Interviewer: What is the target, and where does the binder sit?

Designer: It is an acyl-CoA thioesterase from Clostridia. The site combines an exposed strand edge, neighbouring helices and a loop rich in hydrophobic residues, with arginines nearby. All structures and outcomes here are computed predictions, and none is measured.

Interviewer: The target sequence is: MNRTPYRRLVQYYETDRMGIVHHSNYIRWFEEARTDFLRNNGIVYSDLEQSGVMIPVVNVSCRFRTPARYDEWIEITTTPTAYNGARLDFSYEVRNASGKLLATGTSEHCFMDAQRWVPINMKRKQPEQHARMAALLEEAGGMI

The starting minibinder, 93 residues long, is: GKDDIVTFTLNFIIDGEKKSVSLLVPASSTEREARRMLIDRLANIWKNVENDDDLQNLADYLGITKDQVIRLFGKGLEDQFTSASFTGFKDAN

Here is the predicted structure of the unmutated complex.
């Protein structure tokens, strides 16, 4: 499993006049980090979507500890925490360059048929991708 | 902020058990708007359920049984939800 954190520079447009990051940007950062993590582990959202599977977010949380600031490098560690073919869950840690924990979060996802827009189970819909996601969770130590 | 996304949750009781379903909505959404969005999403899913596998998958999505799904959708969705809440952010210092 590739565990490399997602790294980015906090941009001016993400901050208020005092250089403090708007809370909504953490949700966007979680999406960026999740997408990067999955790609680095062989799971590409656009490939799944082309094959008829979408993975919408059904729940997200963020806990703010210390504000991120304009022009600060941050690292986001994404950890898959649950997967059963119908649901996929993640946790996130946002740290600055000195390693200080700035924020934590979670996201919960379901699997949908992209055309019919009904819930699906990946065990039946795409068995090979299901096996890949199950293996990823097992390597993370976070299987249900 | 105006660009914020929050989780909107509708709660329901079925066979004496409290269950919930959630959707991400703009933070600017009123409860009425968010409720409409989530109920419309569920109604569209139900319309497209065609077979037993779809029914089981919807049951798993809601955390209830197939028979409970049939009862929930058979009674008109708007009358089934007892409470609602918004969540999205927690501060820790």
């Amino acid at each position: 499993m590739n565990r490399t954190p997602y790294r980015r520079l906090v941009q001016y447009y993400e901050t208020d006049r005092m250089g403090i990051v708007h809370h909504s940007n953490y949700i966007r950062w979680f999406e960026e980090a999740r997408t990067d993590f999955l790609r680095n582990n062989g799971i590409v959202y656009s490939d799944l979507e082309q094959s008829g599977v979408m993975i919408p977010v059904v729940n997200v949380s963020c806990r703010f500890r210390t504000p991120a600031r304009y022009d600060e490098w941050i690292e986001i560690t994404t950890t898959p925490t649950a997967y059963n073919g119908a649901r996929l869950d993640f946790s996130y840690e946002v740290r600055n360059a000195s390693g200080k924990l700035l924020a934590t979060g979670t996201s919960e996802h379901c699997f949908m048929d992209a055309q019919r827009w009904v819930p699906i189970n990946m065990k039946r819909k795409q068995p090979e991708q299901h096996a890949r996601m199950a293996a990823l969770l097992e390597e993370a130590g976070g299987m249900i | 902020g105006k660009d914020d996304i929050v989780t909107f949750t509708l709660n329901f009781i079925i066979d004496g058990e409290k269950k919930s379903v959630s959707l991400l909505v703009p933070a600017s959404s009123t409860e009425r708007e968010a409720r409409r969005m989530l109920i419309d999403r569920l109604a569209n899913i139900w319309k497209n359920v065609e077979n037993d596998d779809d029914l089981q998958n919807l049951a798993d999505y809601l955390g209830i049984t197939k028979d409970q799904v049939i009862r929930l959708f058979g009674k008109g969705l708007e009358d089934q939800f007892t409470s609602a809440s918004f969540t999205g952010f927690k501060d820790a210092n």

Each round edits the best binder so far, the incumbent, and is judged against it. What happens with methionine in place of Lys90?

Designer: Lys90, on the binder's fourth strand, pairs its backbone with target Cys62 and Phe64. Predicted affinity holds about level, so lysine stays. Methionine makes no steady contact, and the contacts don't explain why that costs so little.

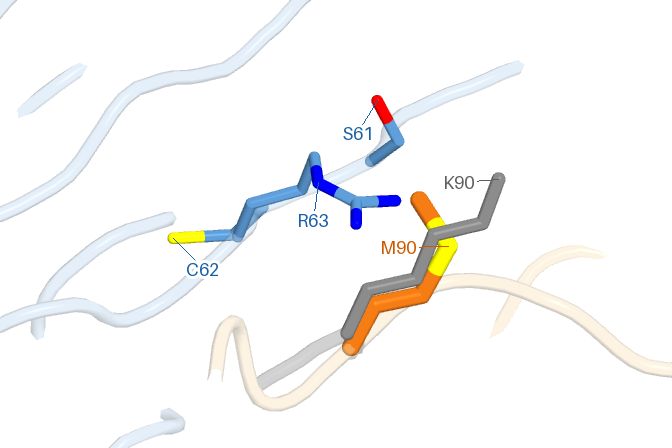
Methionine (new, orange) in place of Lys90 (old, gray), with target Ser61, Cys62 and Arg63 in blue. In every panel, a dashed line is a polar contact in that particular model; only those that persist from model to model count as bonds in the text.

Interviewer: And glutamate in place of Arg41?

Designer: Arg41, on the first helix, only grazes target Pro56 and Trp117. Predicted affinity rises, making this the incumbent. Glutamate hydrogen bonds to target Trp117, probably because it can accept a bond where arginine's side chain can only donate.

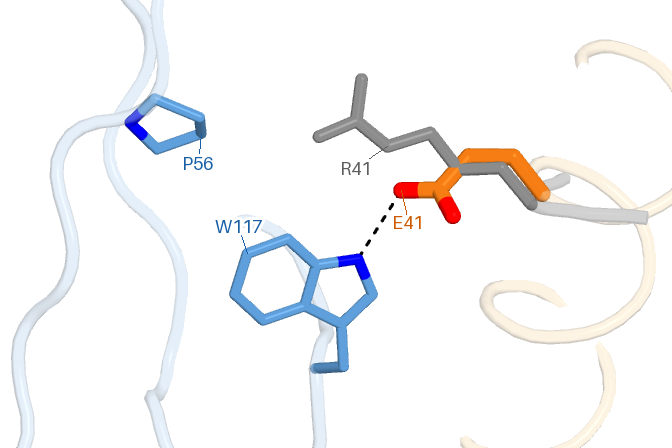
Glutamate in place of Arg41, beside target Pro56 and Trp117.

Interviewer: What about threonine in place of Ser22, arginine in place of Leu24, leucine in place of Asp60 and isoleucine in place of Lys90?

Designer: On the second strand, Ser22 brushes target Val58 and Leu24 rests against target Val57. Asp60, on the second helix, skims target Asn121, and Lys90 has its backbone pairing. Predicted affinity falls sharply, and no reliable pose emerges. Arginine may suit the valine surface poorly, but no edit is isolated.

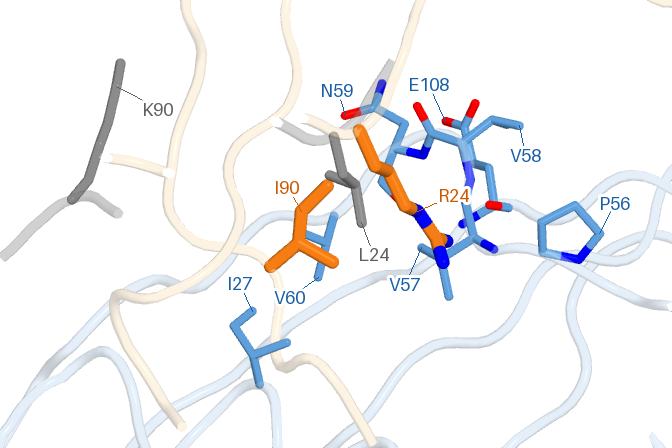
Arginine in place of Leu24 and isoleucine in place of Lys90, overlaid on the incumbent's pose, with target Ile27 and Pro56 through Val60.

Interviewer: Methionine in place of Leu24, histidine in place of Asn57, tryptophan in place of Tyr61 and phenylalanine in place of Asp91?

Designer: Leu24 meets target Val57. On the second helix, Asn57 lies against target Pro119 and Ile120 and hydrogen bonds to Arg124, while Tyr61 covers target Cys110 and Pro119. Asp91 grazes target Phe64. Predicted affinity falls. The binder docks differently, with Met24 against target Met54, Pro56, Met112 and Trp117, and Phe91 against target Pro56 and Val57. The larger side chains may collectively disfavor the earlier fit.

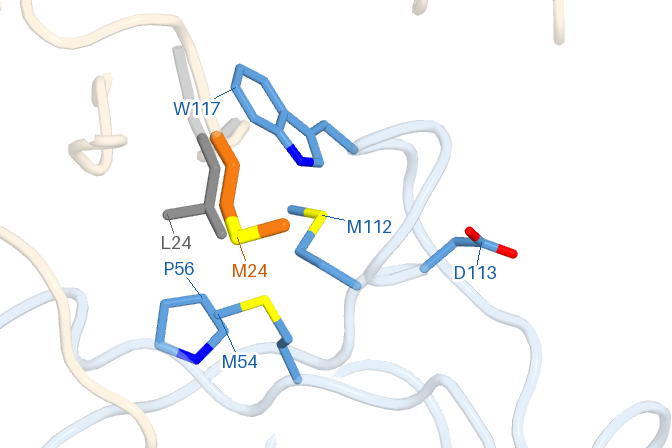
Methionine in place of Leu24, with the incumbent overlaid on the variant's pose, near target Met54, Pro56, Met112 and Trp117.

Interviewer: How does glutamate in place of Thr7 fare?

Designer: Thr7, on the first strand, nestles against target Asn59 and hydrogen bonds to it and to the target's Val60 backbone. Predicted affinity falls steeply, leaving no dependable pose. The spot likely needs threonine's short reach and hydroxyl.

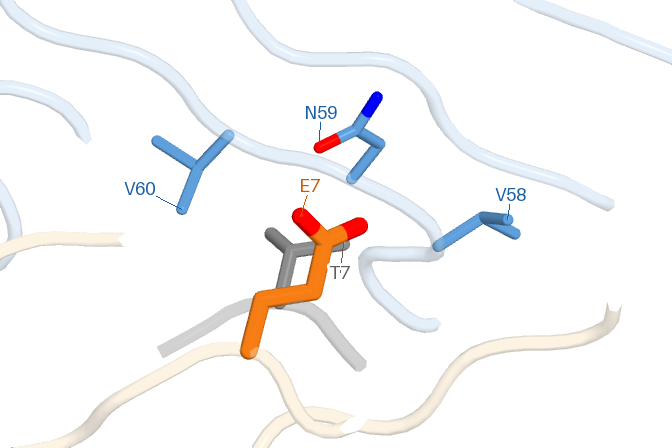
Glutamate in place of Thr7, with target Val58, Asn59 and Val60.

Interviewer: Tryptophan in place of Thr7, phenylalanine in place of Leu24, tyrosine in place of Asp54 and tyrosine in place of Asn93?

Designer: Thr7 and Leu24 hold the target strand as before, Asp54 on the second helix forms a salt bridge with target Arg116, and terminal Asn93 has no steady partner. There is a large fall in predicted affinity, and the binder cannot be placed with confidence. Crowding at the strand and removing the bridging charge are both plausible causes.

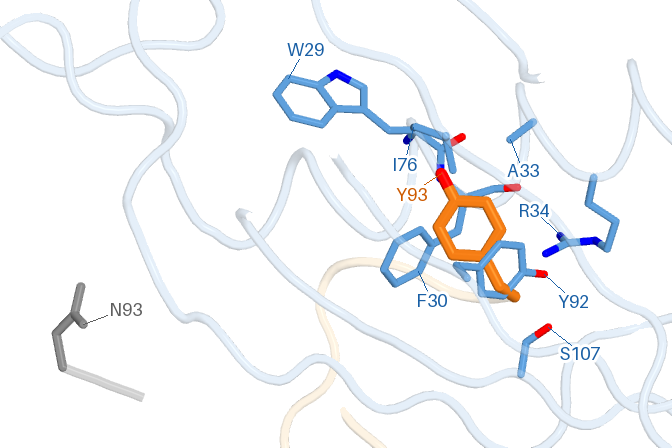
Tyrosine in place of Asn93, overlaid on the incumbent's pose, with target Trp29, Phe30, Ala33 and Arg34.

Interviewer: What about glutamate in place of Lys90?

Designer: Lys90 still pairs with the backbone of target Cys62 and Phe64. Predicted affinity rises, and the edit is kept. Glutamate preserves the pairing and adds a salt bridge to target Arg63, while binder Gly88 gains a backbone bond to target Cys62. An opposite charge beside that arginine may help the strands settle together.

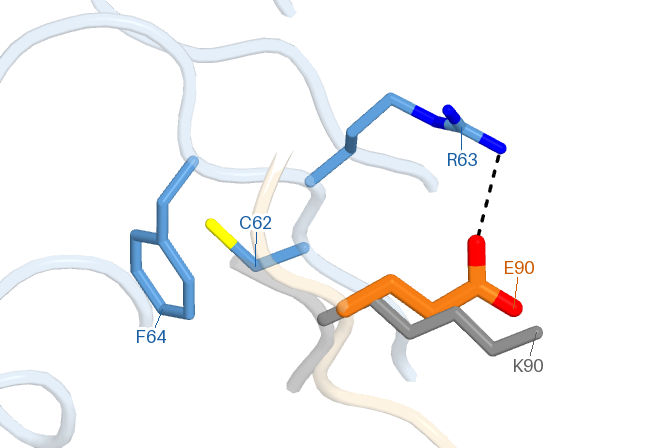
Glutamate in place of Lys90, with target Cys62, Arg63 and Phe64.

Interviewer: The next round has methionine in place of Leu23, valine in place of Ile39, threonine in place of Asn51 and glutamate in place of Asp53.

Designer: Leu23, on the second strand, skims target Val58, and Asp53, on the second helix, skims target Arg124. Ile39 in the first helix and Asn51 in a loop lack steady contacts. Predicted affinity rises, and all four carry forward. Met23 pairs its backbone with target Val58, Glu53 leans on target Arg124, and binder Asp60 gains bonds to target Asn121 and Arg124. Binder Asp4 loses target Ser24, and binder Asn57 loses a hydrogen bond to target Pro119. Strand pairing and acidic contacts probably outweigh those losses, though the credit can't be divided.

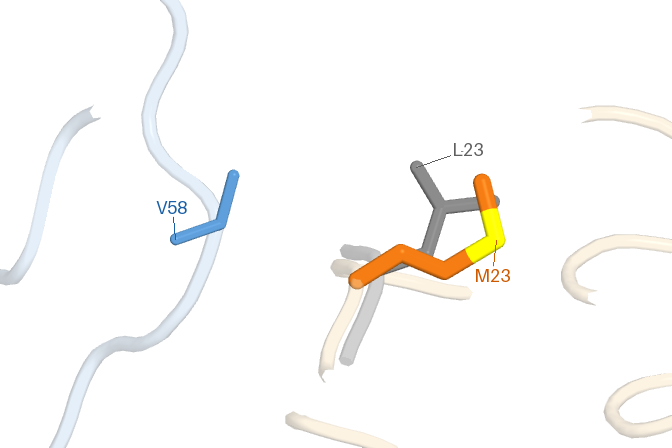
Methionine in place of Leu23, beside target Val58.

Interviewer: Glutamate in place of Ala92?

Designer: Ala92, in the binder's tail, lightly touches target Phe64. Predicted affinity is essentially unchanged, so alanine stays. Glutamate adds a backbone bond to target Phe64 and a salt bridge to target Arg65. Perhaps such bonds are worth little on a mobile tail.

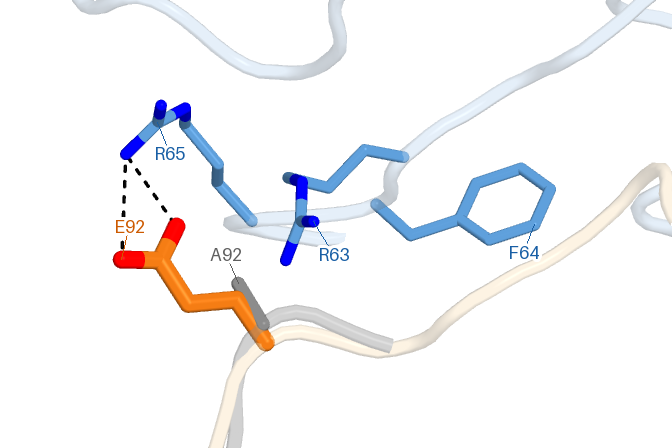
Glutamate in place of Ala92, with target Arg63, Phe64 and Arg65.

Interviewer: And phenylalanine in place of Leu24, alone?

Designer: Leu24 now sits against target Val57, Asn59 and Val60. Predicted affinity falls a long way. Phenylalanine touches the same residues, but binder Met23 loses its backbone bond to target Val58. The ring may wedge the strands apart.

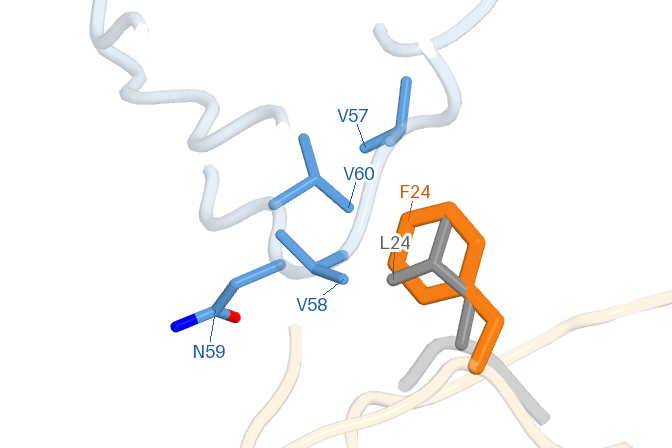
Phenylalanine in place of Leu24, with target Val57 through Val60.

Interviewer: Valine in place of Asp54, serine in place of Gln56, tyrosine in place of Leu58 and alanine in place of Asp91?

Designer: Asp54 bridges to target Arg116. The others make glancing contacts: Gln56 with target Arg124, Leu58 with target Pro119, and Asp91 with target His23 and Phe64. Predicted affinity falls heavily. Val54 meets target Val118, Tyr58 meets target Pro119, and Glu53 gains a bridge to target Arg124. These apparently cannot offset losing the bridges from binder Asp54 and Asp60, though the cause isn't isolated.

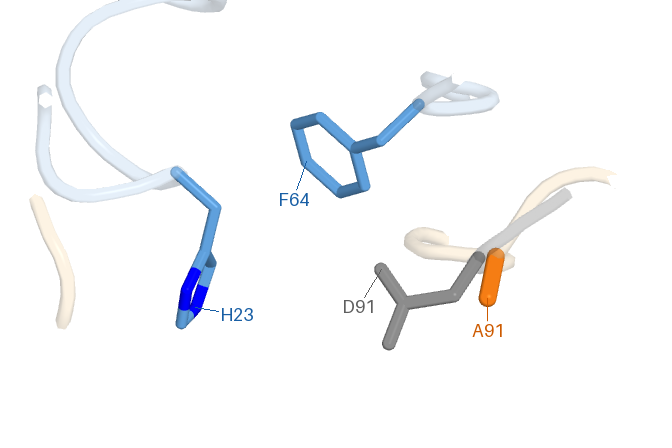
Alanine in place of Asp91, with target His23 and Phe64.

Interviewer: Leucine in place of Met23, aspartate in place of Gln56, lysine in place of Asp91 and glutamine in place of Ala92?

Designer: Met23 pairs with target Val58, Gln56 grazes target Arg124, and Asp91 and Ala92 brush target Phe64. Here predicted affinity falls. Gln92 gains a backbone bond to target Phe64, but Leu23 lacks the one to target Val58. That hints that methionine supports the pairing, without proving it.

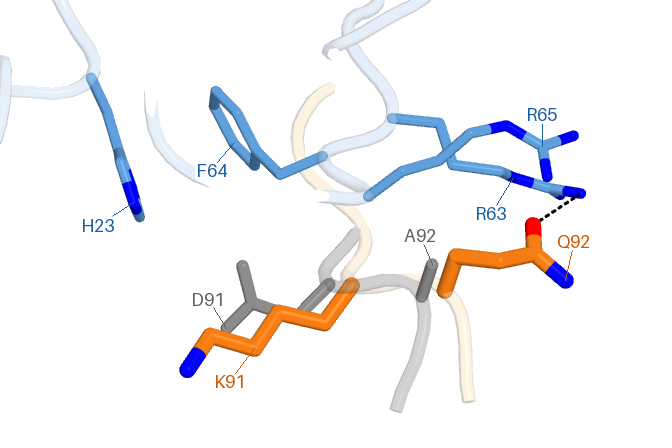
Glutamine in place of Ala92 and lysine in place of Asp91, with target His23 and Arg63 through Arg65.

Interviewer: What does tryptophan in place of Glu53 do?

Designer: Glu53 lies along target Arg124. Predicted affinity falls sharply, with no trustworthy pose. A bulky neutral ring probably fits poorly where both aspartate and glutamate can sit near the arginine.

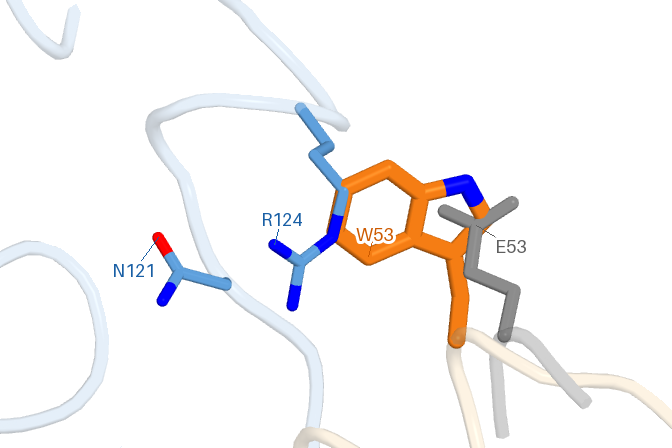
Tryptophan in place of Glu53, overlaid on the incumbent's pose, with target Asn121 and Arg124.

Interviewer: Glutamate in place of Asp3?

Designer: Asp3, in the opening loop, hardly reaches target Arg28. Predicted affinity stays about even, and the incumbent stands. Glutamate's contact is just as faint, suggesting a peripheral position.

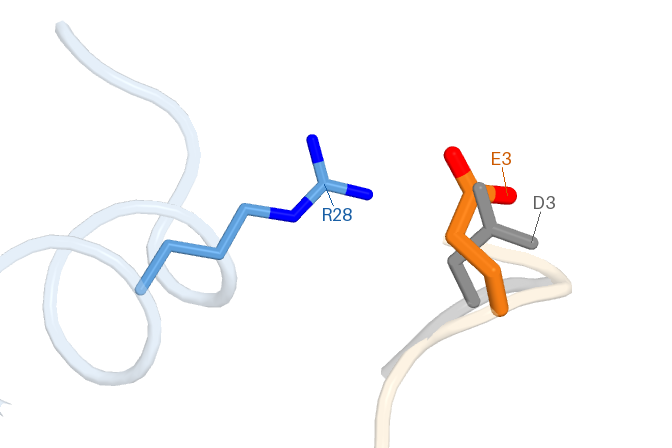
Glutamate in place of Asp3, near target Arg28.

Interviewer: Lysine in place of Glu41, valine in place of Ile45, asparagine in place of Asp54 and glutamine in place of Ala92?

Designer: Glu41 bonds to target Trp117, and Ile45, on the same helix, presses against target Met112 and Pro119. Asp54 bridges to target Arg116, and Ala92 grazes target Phe64. Predicted affinity falls steeply, and no convincing pose remains. Disturbing several holds on the target loop at once is the likely reason.

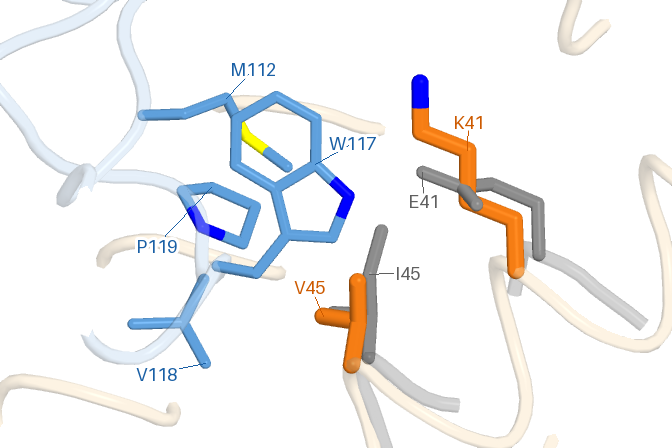
Valine in place of Ile45 and lysine in place of Glu41, with target Met112, Trp117, Val118 and Pro119.

Interviewer: Lysine in place of Thr7, glutamine in place of Glu41, tyrosine in place of Asn48 and serine in place of Glu90?

Designer: Thr7 bonds to target Asn59 and Val60, Glu41 to target Trp117, first-helix Asn48 to target Arg116, and Glu90 to target Cys62 and Phe64. The fall in predicted affinity is large. Of those hydrogen bonds, only the one from Tyr48's backbone to target Arg116 survives, and binder Met23 also comes unpaired. The damage is probably shared.

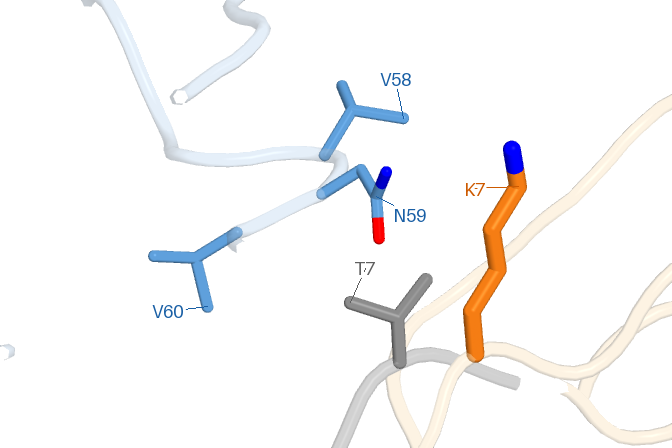
Lysine in place of Thr7, with target Val58, Asn59 and Val60.

Interviewer: How about phenylalanine in place of Asn57?

Designer: Asn57 rests on target Pro119 and Ile120 and bonds to target Arg124. Predicted affinity falls greatly. The pose changes, and the ring touches target Ala86, Pro119, Ile120 and Asn121 without that hydrogen bond. The histidine variant also moves, so a small polar residue seems to fit better.

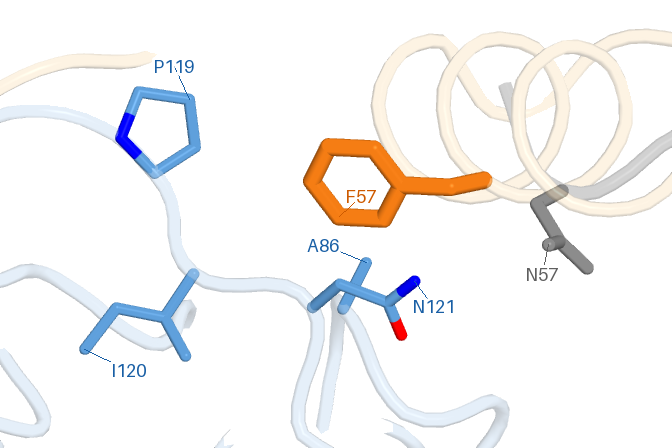
Phenylalanine in place of Asn57, with the incumbent overlaid on the variant's pose, near target Ala86 and Pro119 through Asn121.

Interviewer: Glutamate in place of Asp4, phenylalanine in place of Leu24, aspartate in place of Glu53 and isoleucine in place of Phe89?

Designer: Asp4 skims target Ser24, Leu24 sits on the target strand, and Glu53 meets target Arg124. Phe89, on the fourth strand, nestles among target Ile27, Cys62 and Phe64. Predicted affinity falls sharply. Ile89 still reaches target Ile27 and Phe64, but Asp53 scarcely meets the arginine and Met23 loses its pairing. Phe24 alone causes a similar fall, so the other edits can't be judged.

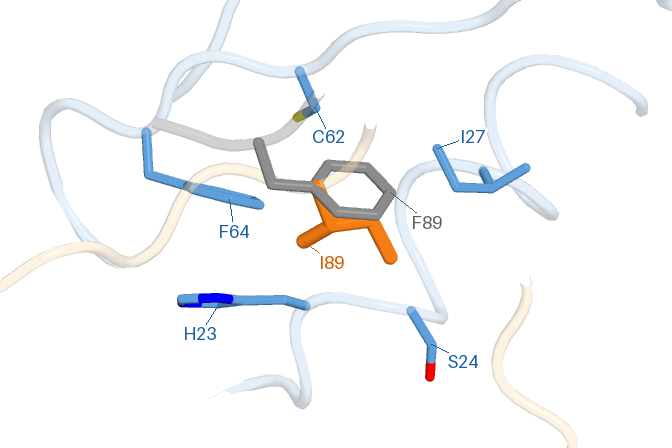
Isoleucine in place of Phe89, with target His23, Ile27, Cys62 and Phe64.

Interviewer: And histidine in place of Glu50?

Designer: Glu50, in the loop between the helices, just brushes target Arg116. Predicted affinity hardly moves, so glutamate stays. Histidine's contact is equally slight, which suggests charge matters little here.

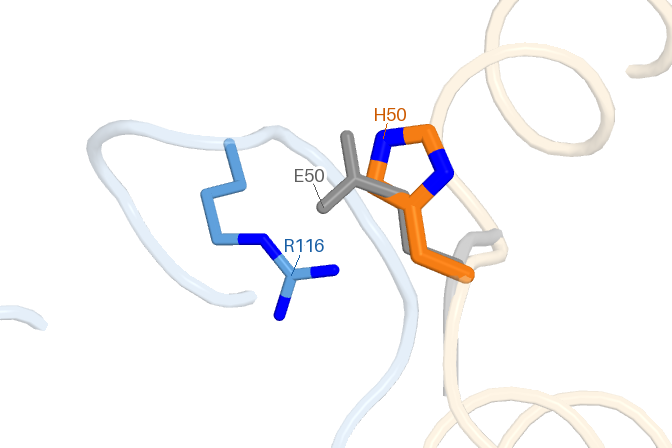
Histidine in place of Glu50, near target Arg116.

Interviewer: Which design comes out best overall?

Designer: The incumbent from round eight: GKDDIVTFTLNFIIDGEKKSVSMLVPASSTEREARRMLVDELANIWKNVETDEDLQNLADYLGITKDQVIRLFGKGLEDQFTSASFTGFEDAN

It carries glutamate in place of Arg41, Asp53 and Lys90, methionine in place of Leu23, valine in place of Ile39 and threonine in place of Asn51. Its predicted affinity is far above the starting design's, and its interface is modelled with confidence.

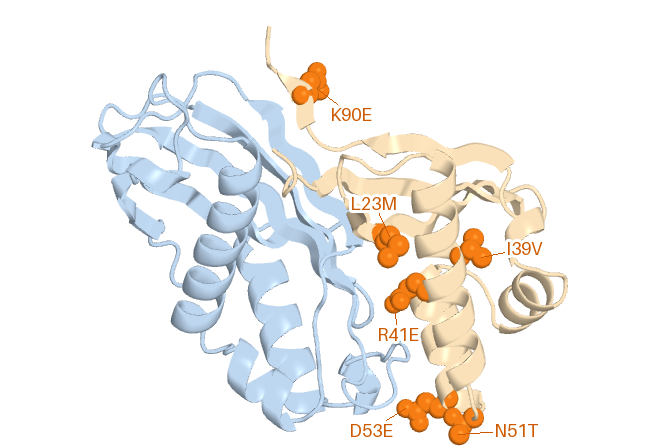
The whole final complex, with the target pale blue, the binder pale orange and side chains that differ from the start as orange spheres.

Interviewer: So what does this target want from a binder?

Designer: The predictions favor backbone pairing along the target strand, from binder Met23 to target Val58 and from binder Gly88 and Glu90 to the stretch around target Cys62 and Phe64. Beside that pairing, they favor a short hydroxyl side chain at binder position 7, leucine at 24 and an acid at 90, although its bridge to target Arg63 doesn't persist in the final model. Binder Phe89 supplies nonpolar packing there, as Ile45 and Tyr61 do around target Pro119, but none is edited alone.

Along the target loop and adjoining helix, they favor an acceptor at binder position 41 for target Trp117, a compact polar residue at binder position 57, and acids facing arginines: binder Asp54 for target Arg116, and binder Glu53 and Asp60 for target Arg124. The case for Asp54 and Asp60 rests on contacts and combined edits. The predictions disfavor long charged side chains at binder position 7 and aromatic rings at 24, 53 or 57, and show little return from the edits tried at 3, 50 and 92.